# Mutating an antibody against a molybdopterin synthase subunit

The target is the molybdopterin synthase sulfur carrier subunit from Gammaproteobacteria: MVQLQFFASIREALGVGDEQLELPEDVRTVMELRYWLQQRSANWDQALSGTNILTAINHELVQGDANITDGDEIAWFPPVTGG

The starting antibody Fv (heavy chain H:, light chain L:, each numbered sequentially; target residues carry no prefix): VH: EVQLQESGPSLVKPSQTLSLTCSVTGDSITSDLWSWIRKFPGNKLEYMGYIDDSGKARYHPSLKSRISITRDTSKNQYYLQLNSVTTEDTATYYCASFLPLVWGAGTTVTVSS VL: DIVLTQSPATLSVTPGDSVSLSCRASQSVNQFLHWYQQKSHESPRLLIKYATTLESGIPSRFSGSGSGTDFTLSINSVETEDFGMYFCQQFKKFPYTFGGGTKLEIK

Backbone model:
Amino acid sequence: MVQLQFFASIREALGVGDEQLELPEDVRTVMELRYWLQQRSANWDQALSGTNILTAINHELVQGDANITDGDEIAWFPPVTGG
Amino acid sequence: EVQLQESGPSLVKPSQTLSLTCSVTGDSITSDLWSWIRKFPGNKLEYMGYIDDSGKARYHPSLKSRISITRDTSKNQYYLQLNSVTTEDTATYYCASFLPLVWGAGTTVTVSS
Amino acid sequence: DIVLTQSPATLSVTPGDSVSLSCRASQSVNQFLHWYQQKSHESPRLLIKYATTLESGIPSRFSGSGSGTDFTLSINSVETEDFGMYFCQQFKKFPYTFGGGTKLEIK
Repeated sequence: MVQLQFFASIREALGVGDEQLELPEDVRTVMELRYWLQQRSANWDQALSGTNILTAINHELVQGDANITDGDEIAWFPPVTGG
Repeated sequence: EVQLQESGPSLVKPSQTLSLTCSVTGDSITSDLWSWIRKFPGNKLEYMGYIDDSGKARYHPSLKSRISITRDTSKNQYYLQLNSVTTEDTATYYCASFLPLVWGAGTTVTVSS
Repeated sequence: DIVLTQSPATLSVTPGDSVSLSCRASQSVNQFLHWYQQKSHESPRLLIKYATTLESGIPSRFSGSGSGTDFTLSINSVETEDFGMYFCQQFKKFPYTFGGGTKLEIK
């Protein structure tokens, strides 16, 4: 069981800010989880499709892909821009 | 474009509460995360905390017992309260975006009797 | 807390010189580091985001390099408008922290 969090424009696009999820059997990394979530609908696909989306595991930003385990909190933020 | 402007008193007496307002224009405060940062005499910067788009705040551990960051979405403003101030809280206070790409103009607050 | 150590504390140069400013982290921050310039009586100005990406509107004489624990801000051919304070800031792990700064001043 993992805790999902979605912030700012991602939360607005999805209409949800958090979710508890039992990881699918074939999902072991944050990029696999993001891809799995994108398969839910066209709206989920679009909301999570950006190449510059920031990902955090347990309140710490991660670079690229990372392993996830039960009990993790996984968050997605939209790209940070200067205006 | 997003603009941030601090307002509040420039002088606060020790043991009082420092209260500042950040007015945000050019974007809705519910569309991003927003922070307070201060710069001490001697050029030391401290990231005090932030408020997320759901209205939940996170604070620097050293300030957690006396800091509050809140917002009023109808006014497009967010606020800093810092309780029980001492002269060590004398600083220039900035409101800023989350990781901050955009900074306010800054407001200098002196804590003195 | 992740400590960022900037060196040198002061760097005295003549306009036209090229310089490098160092920021060293006490543990890896990957690429989650920004560089700021702050002139007297002004707000900090973002120069480099994500360690290496030049912010829009910043002159190309500024560049950033490094990842992990060692980061460098380079200024090719310093101009008189470049004098001031330079700070690095990590945003990998809360509380987010700033370096102590490097003062770039005229020789």

However plausible, all structures and binding effects here are predictions, not measurements.

## Round 1

The H:S31T + L:F32Y + L:E55R variant's predicted binding was on par with the starting design's, which stayed the running best. H:T31 lost serine's hydrogen bond to E12. L:Y32 kept the contact with L61, trading those with V62 and Q63 for a hydrogen bond to V62's backbone. L:R55 only grazed the target's tail. Gains and losses may have cancelled.

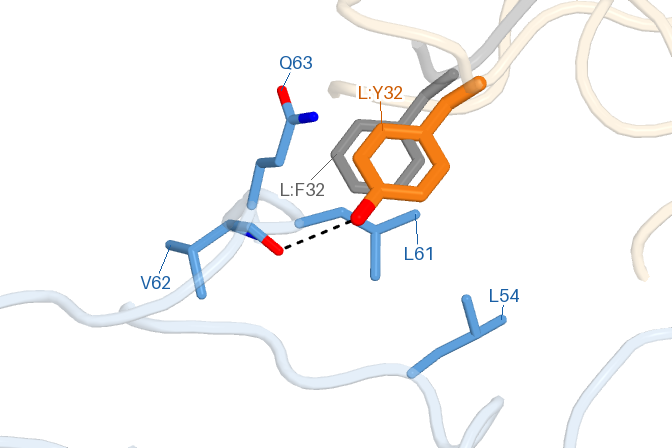
L:F32Y beside L54, L61, V62 and Q63, with the old side chain gray, the new one orange and target residues blue. Throughout, dashed lines are the polar contacts of just the one model drawn; the discussion ignores those that don't recur across predictions.

## Round 2

With H:D53Y + L:N30R + L:F32R, predicted affinity fell sharply. The complex could not be modelled reliably, so only the old contacts offer clues. In CDR-H2, H:D53 had formed a salt bridge with R11, which neutral tyrosine cannot do. In CDR-L1, L:N30 had touched Q63, and L:F32 had covered L61 and V62, a greasy patch probably ill suited to arginine.

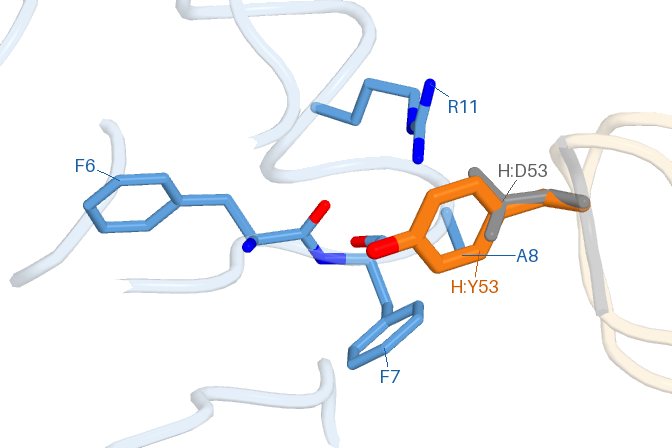
H:D53Y near F6, F7, A8 and R11, with the variant overlaid on the earlier pose.

## Round 3

H:R58H + L:F32S left predicted affinity greatly diminished, with no trustworthy binding geometry. H:R58 had rested against H59, which a shorter histidine might not reach. Small, polar serine would offer little of L:F32's hydrophobic surface.

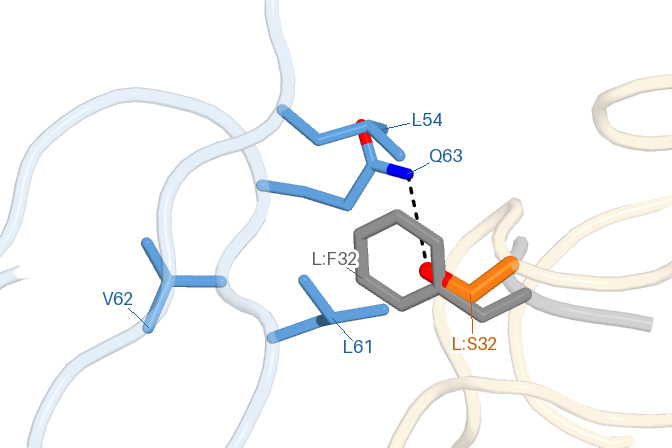
L:F32S with L54, L61, V62 and Q63.

## Round 4

Compared with the running best, the binder carrying H:F98G + L:Q31K + L:F91T showed a large loss of predicted affinity. Its placement was uncertain. The rings of H:F98 and L:F91 had met F77 and L61 respectively, and L:Q31 had hydrogen-bonded to Q63. Removing both rings plausibly hollowed out the interface.

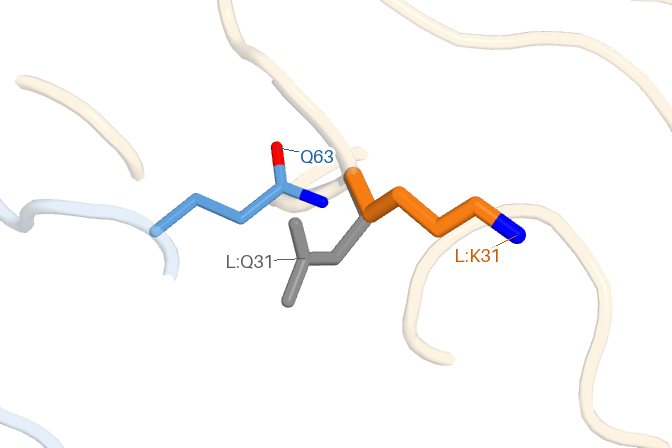
L:Q31K near Q63, with the variant overlaid on the earlier pose.

## Round 5

H:S31L + H:V102S + L:F32T lowered predicted affinity steeply, and no dependable complex emerged. Leucine cannot make H:S31's bond to E12, though round 1 had tolerated losing it. H:V102 had no lasting target contact. Suspicion falls on the missing L:F32 ring, without proof.

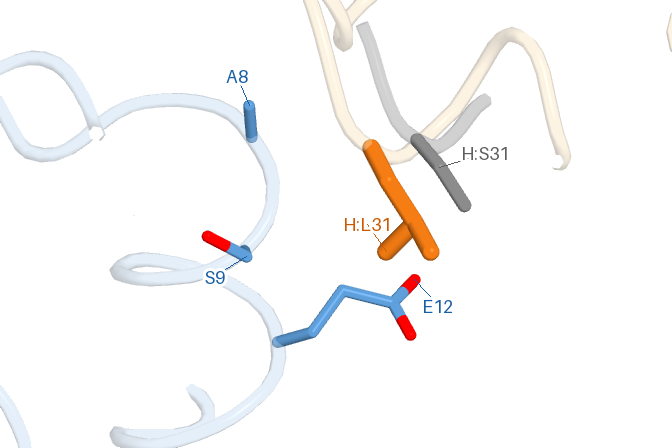
H:S31L with A8, S9 and E12.

## Round 6

The H:R58L + L:F32I + L:Y50I variant was predicted to bind far more weakly than the running best. Its orientation was unresolved. The original residues had met H59, the L61–Q63 stretch and L54 respectively. Isoleucine is hydrophobic, but its branched shape may substitute poorly for a flat ring.

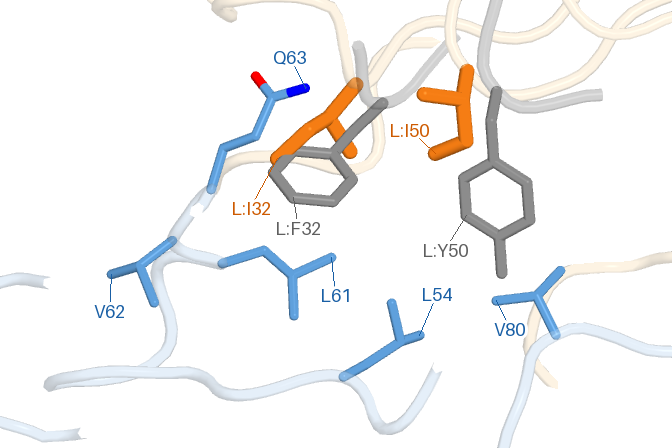
L:F32I and L:Y50I with L54, L61, V62, Q63 and V80.

## Round 7

With H:L99Y + H:L101D + L:H34N, predicted affinity climbed substantially, making this the new running best. Both CDR-H3 leucines had simply leaned on the target's C-terminal tail. H:Y99 kept the V80 contact, reached L54 and P79, and hydrogen-bonded to P78's backbone. H:D101 bonded to both the side chain and backbone of T81.

L:N34 made no steady contact, but L:K49 and L:E55 gained backbone bonds to V80 and G82. An extended tail exposes backbone polar groups, so supplying partners for them probably helped, though the mutations' shares cannot be separated.

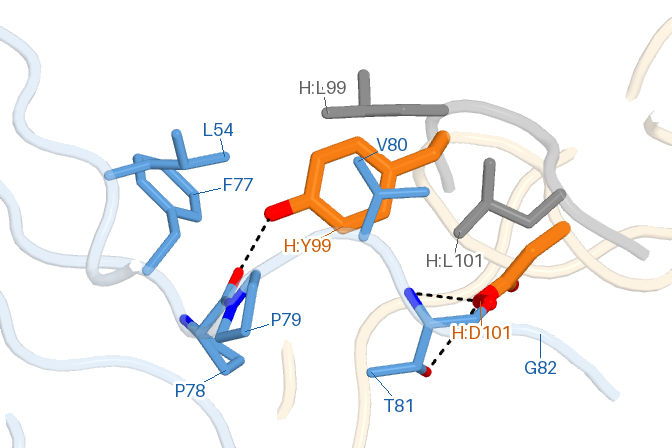
H:L101D and H:L99Y with L54 and the F77–G82 stretch.

## Round 8

H:F98D + L:Y50F left predicted affinity far below the running best's, with no convincing docked structure. Aspartate put a charge where a ring had met hydrophobic F77. Phenylalanine kept L:Y50's ring but removed its hydroxyl, the likely source of its bond to V80's backbone. Either could have been costly.

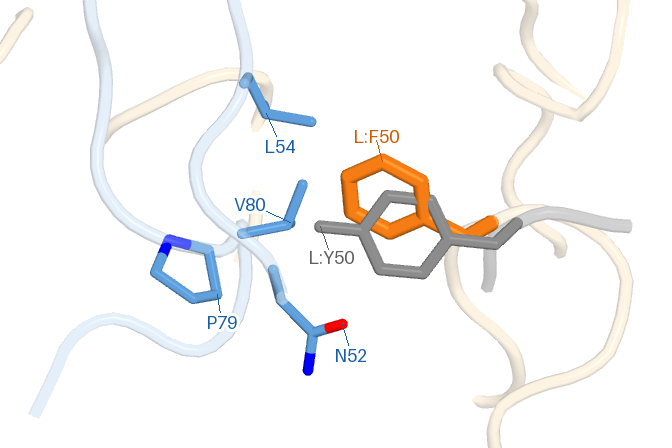
L:Y50F with N52, L54, P79 and V80.

## Round 9

Against the running best, L:F32I + L:K49T + L:Y50N showed a large loss of predicted affinity. L:I32 still touched L61 and V62, and added Q63. However, the shorter L:T49 (framework) and L:N50 (CDR-L2) let go of V80 and the rest of the target, while L:E55 lost its bond to G82. The loosened grip on the tail seems the likelier cause.

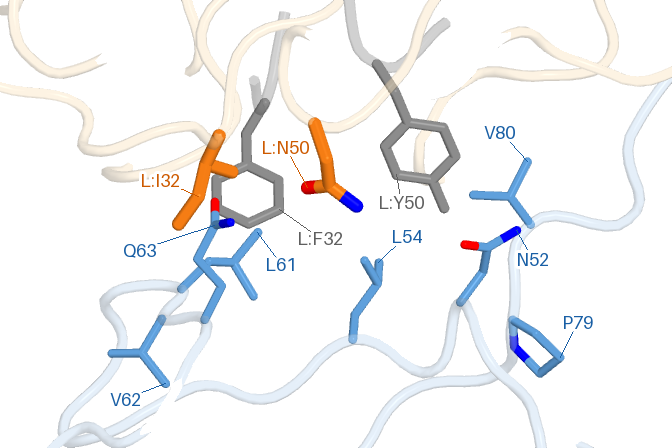
L:F32I and L:Y50N with N52, L54, L61–Q63, P79 and V80.

## Round 10

H:S31N + H:Y99L + L:K92V lowered predicted affinity, and the antibody settled in a different orientation. H:N31 and H:L99 had no stable contacts. In CDR-L3, L:K92 had engaged E60 and L61, whereas L:V92 met Y35. With the whole binder displaced, blame is hard to assign.

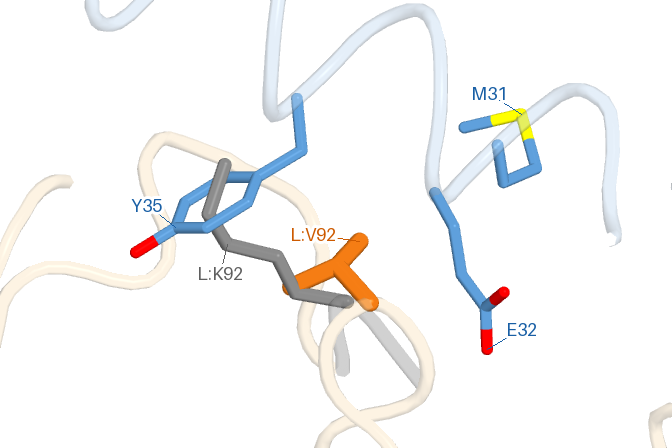
L:K92V near M31, E32 and Y35, with the old binder overlaid on the new pose.

## Round 11

The H:D53G + H:R58F + H:Y99E variant's computed binding was much weaker than the running best's, and its geometry was doubtful. The mutations removed the charge facing R11, the arginine by now hydrogen-bonded to H59, and the ring against L54, P79 and V80. That nonpolar patch would probably disfavor glutamate.

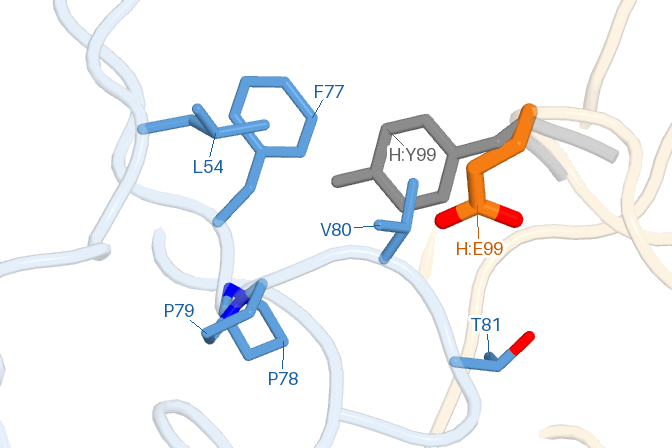
H:Y99E with L54 and the F77–T81 stretch.

## Round 12

With H:D101L + L:F91I, predicted affinity slipped. The restored leucine touched V80, T81 and G82 but could not reproduce aspartate's hydrogen bonds to T81. L:I91 kept L61 and lost V80. This fits a preference for polar pairing at T81, although the smaller L:I91 could also be responsible.

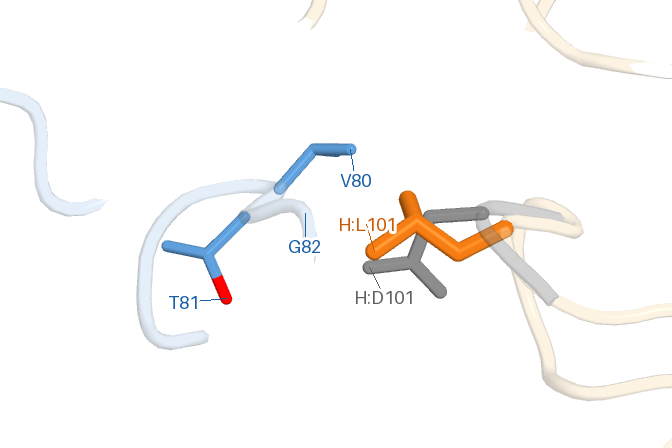
H:D101L with V80, T81 and G82.

## Round 13

H:T30M + H:D53S + H:R58K left predicted affinity severely diminished, without a credible model of the complex. H:T30 had a backbone-mediated bond with R11. Serine gave up H:D53's salt bridge to that residue, while lysine kept H:R58's charge but not its flat guanidinium group, which may suit H59 better.

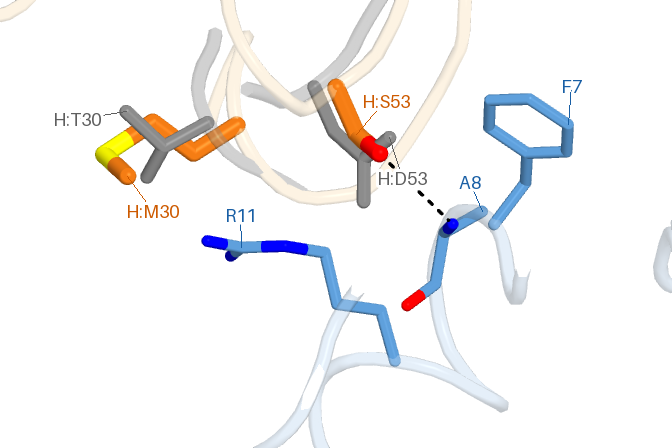
H:D53S and H:T30M with F7, A8 and R11.

## Round 14

Compared with the running best, the binder carrying H:S54G + L:T53E showed a gain in predicted affinity and took its place. H:G54 only brushed R11, and L:E53, like both old residues, made no persistent contact. The contacts do not explain the gain. Glycine's flexibility might help the loop carrying H:D53 settle.

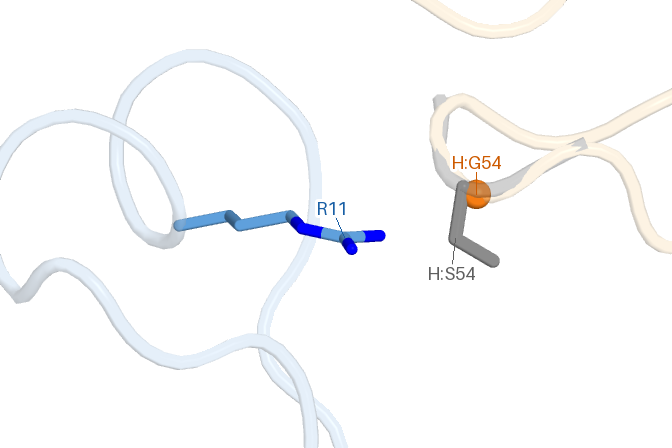
H:S54G beside R11.

## Round 15

H:G54A + H:Y99L lowered predicted affinity markedly. H:A54 brushed R11 just as glycine had. H:L99 kept only V80, giving up L54, P79 and the bond to P78, and L:K49 stopped nestling against V80. This points to the tyrosine's importance, though alanine could also have restricted its loop.

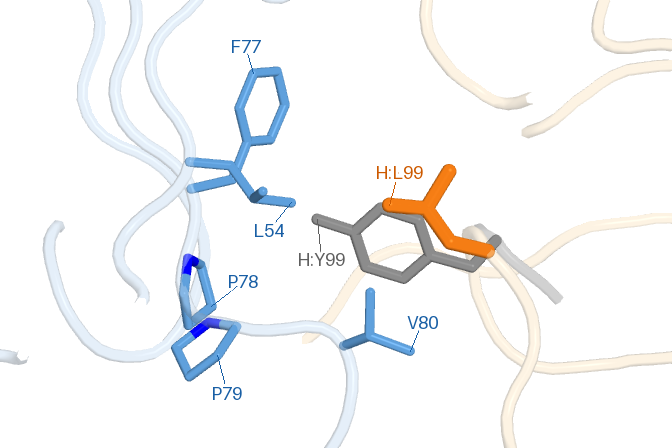
H:Y99L with L54 and the F77–V80 stretch.

## Round 16

The H:T30S + L:K92A + L:Y96F variant was predicted to bind more strongly than the running best and replaced it. L:A92 dropped lysine's salt bridge to E60 but kept the backbone-to-backbone bond with L61, which needs no particular side chain. H:S30 and L:F96 made no steady contact, and L:N30 lost a bond to Q63. These contacts leave the gain unexplained, but suggest the salt bridge was dispensable.

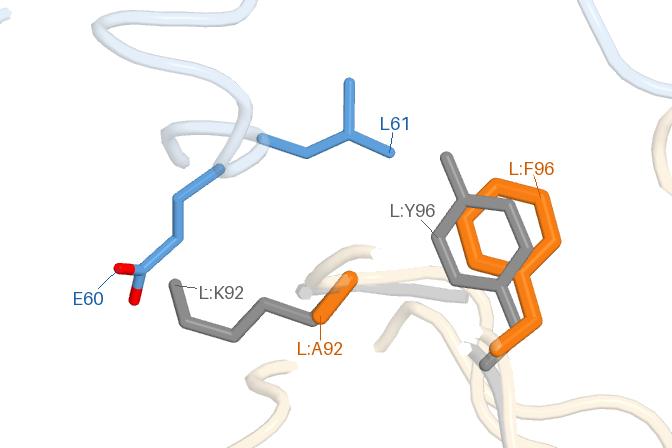
L:K92A and L:Y96F with E60 and L61.

## What the target wants

The best design came from round 16, with a confidently modelled interface and far stronger predicted binding than the start. It carried H:T30S + H:S54G + H:L99Y + H:L101D and L:H34N + L:T53E + L:K92A + L:Y96F.

Its sequences: VH: EVQLQESGPSLVKPSQTLSLTCSVTGDSISSDLWSWIRKFPGNKLEYMGYIDDGGKARYHPSLKSRISITRDTSKNQYYLQLNSVTTEDTATYYCASFYPDVWGAGTTVTVSS VL: DIVLTQSPATLSVTPGDSVSLSCRASQSVNQFLNWYQQKSHESPRLLIKYATELESGIPSRFSGSGSGTDFTLSINSVETEDFGMYFCQQFAKFPFTFGGGTKLEIK

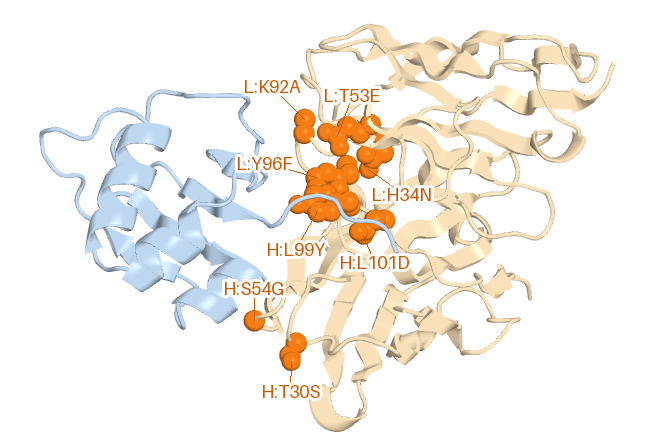
The final complex, with the target pale blue, the binder pale orange and side chains differing from the start as orange spheres.

The predictions favor gripping the target's tail with both rings and hydrogen bonds. That means tyrosine at H:99 against L54 and P78–V80, aspartate at H:101 for T81, and L:K49 and L:Y50 beside V80.

Elsewhere they favor aromatic side chains at H:98 for F77 and at L:32 and L:91 around L61. They also favor keeping H:D53 opposite R11, H:R58 against H59 and L:Q31 at Q63, with glycine at H:54. At L:92, alanine sufficed to hold the backbone bond with L61.

The changes to avoid, by these predictions, are shrinking or charging the interface rings, removing the charge facing R11, and swapping the tail's polar partners for purely hydrophobic ones. Since every mutation came with others, each single-position preference remains an inference.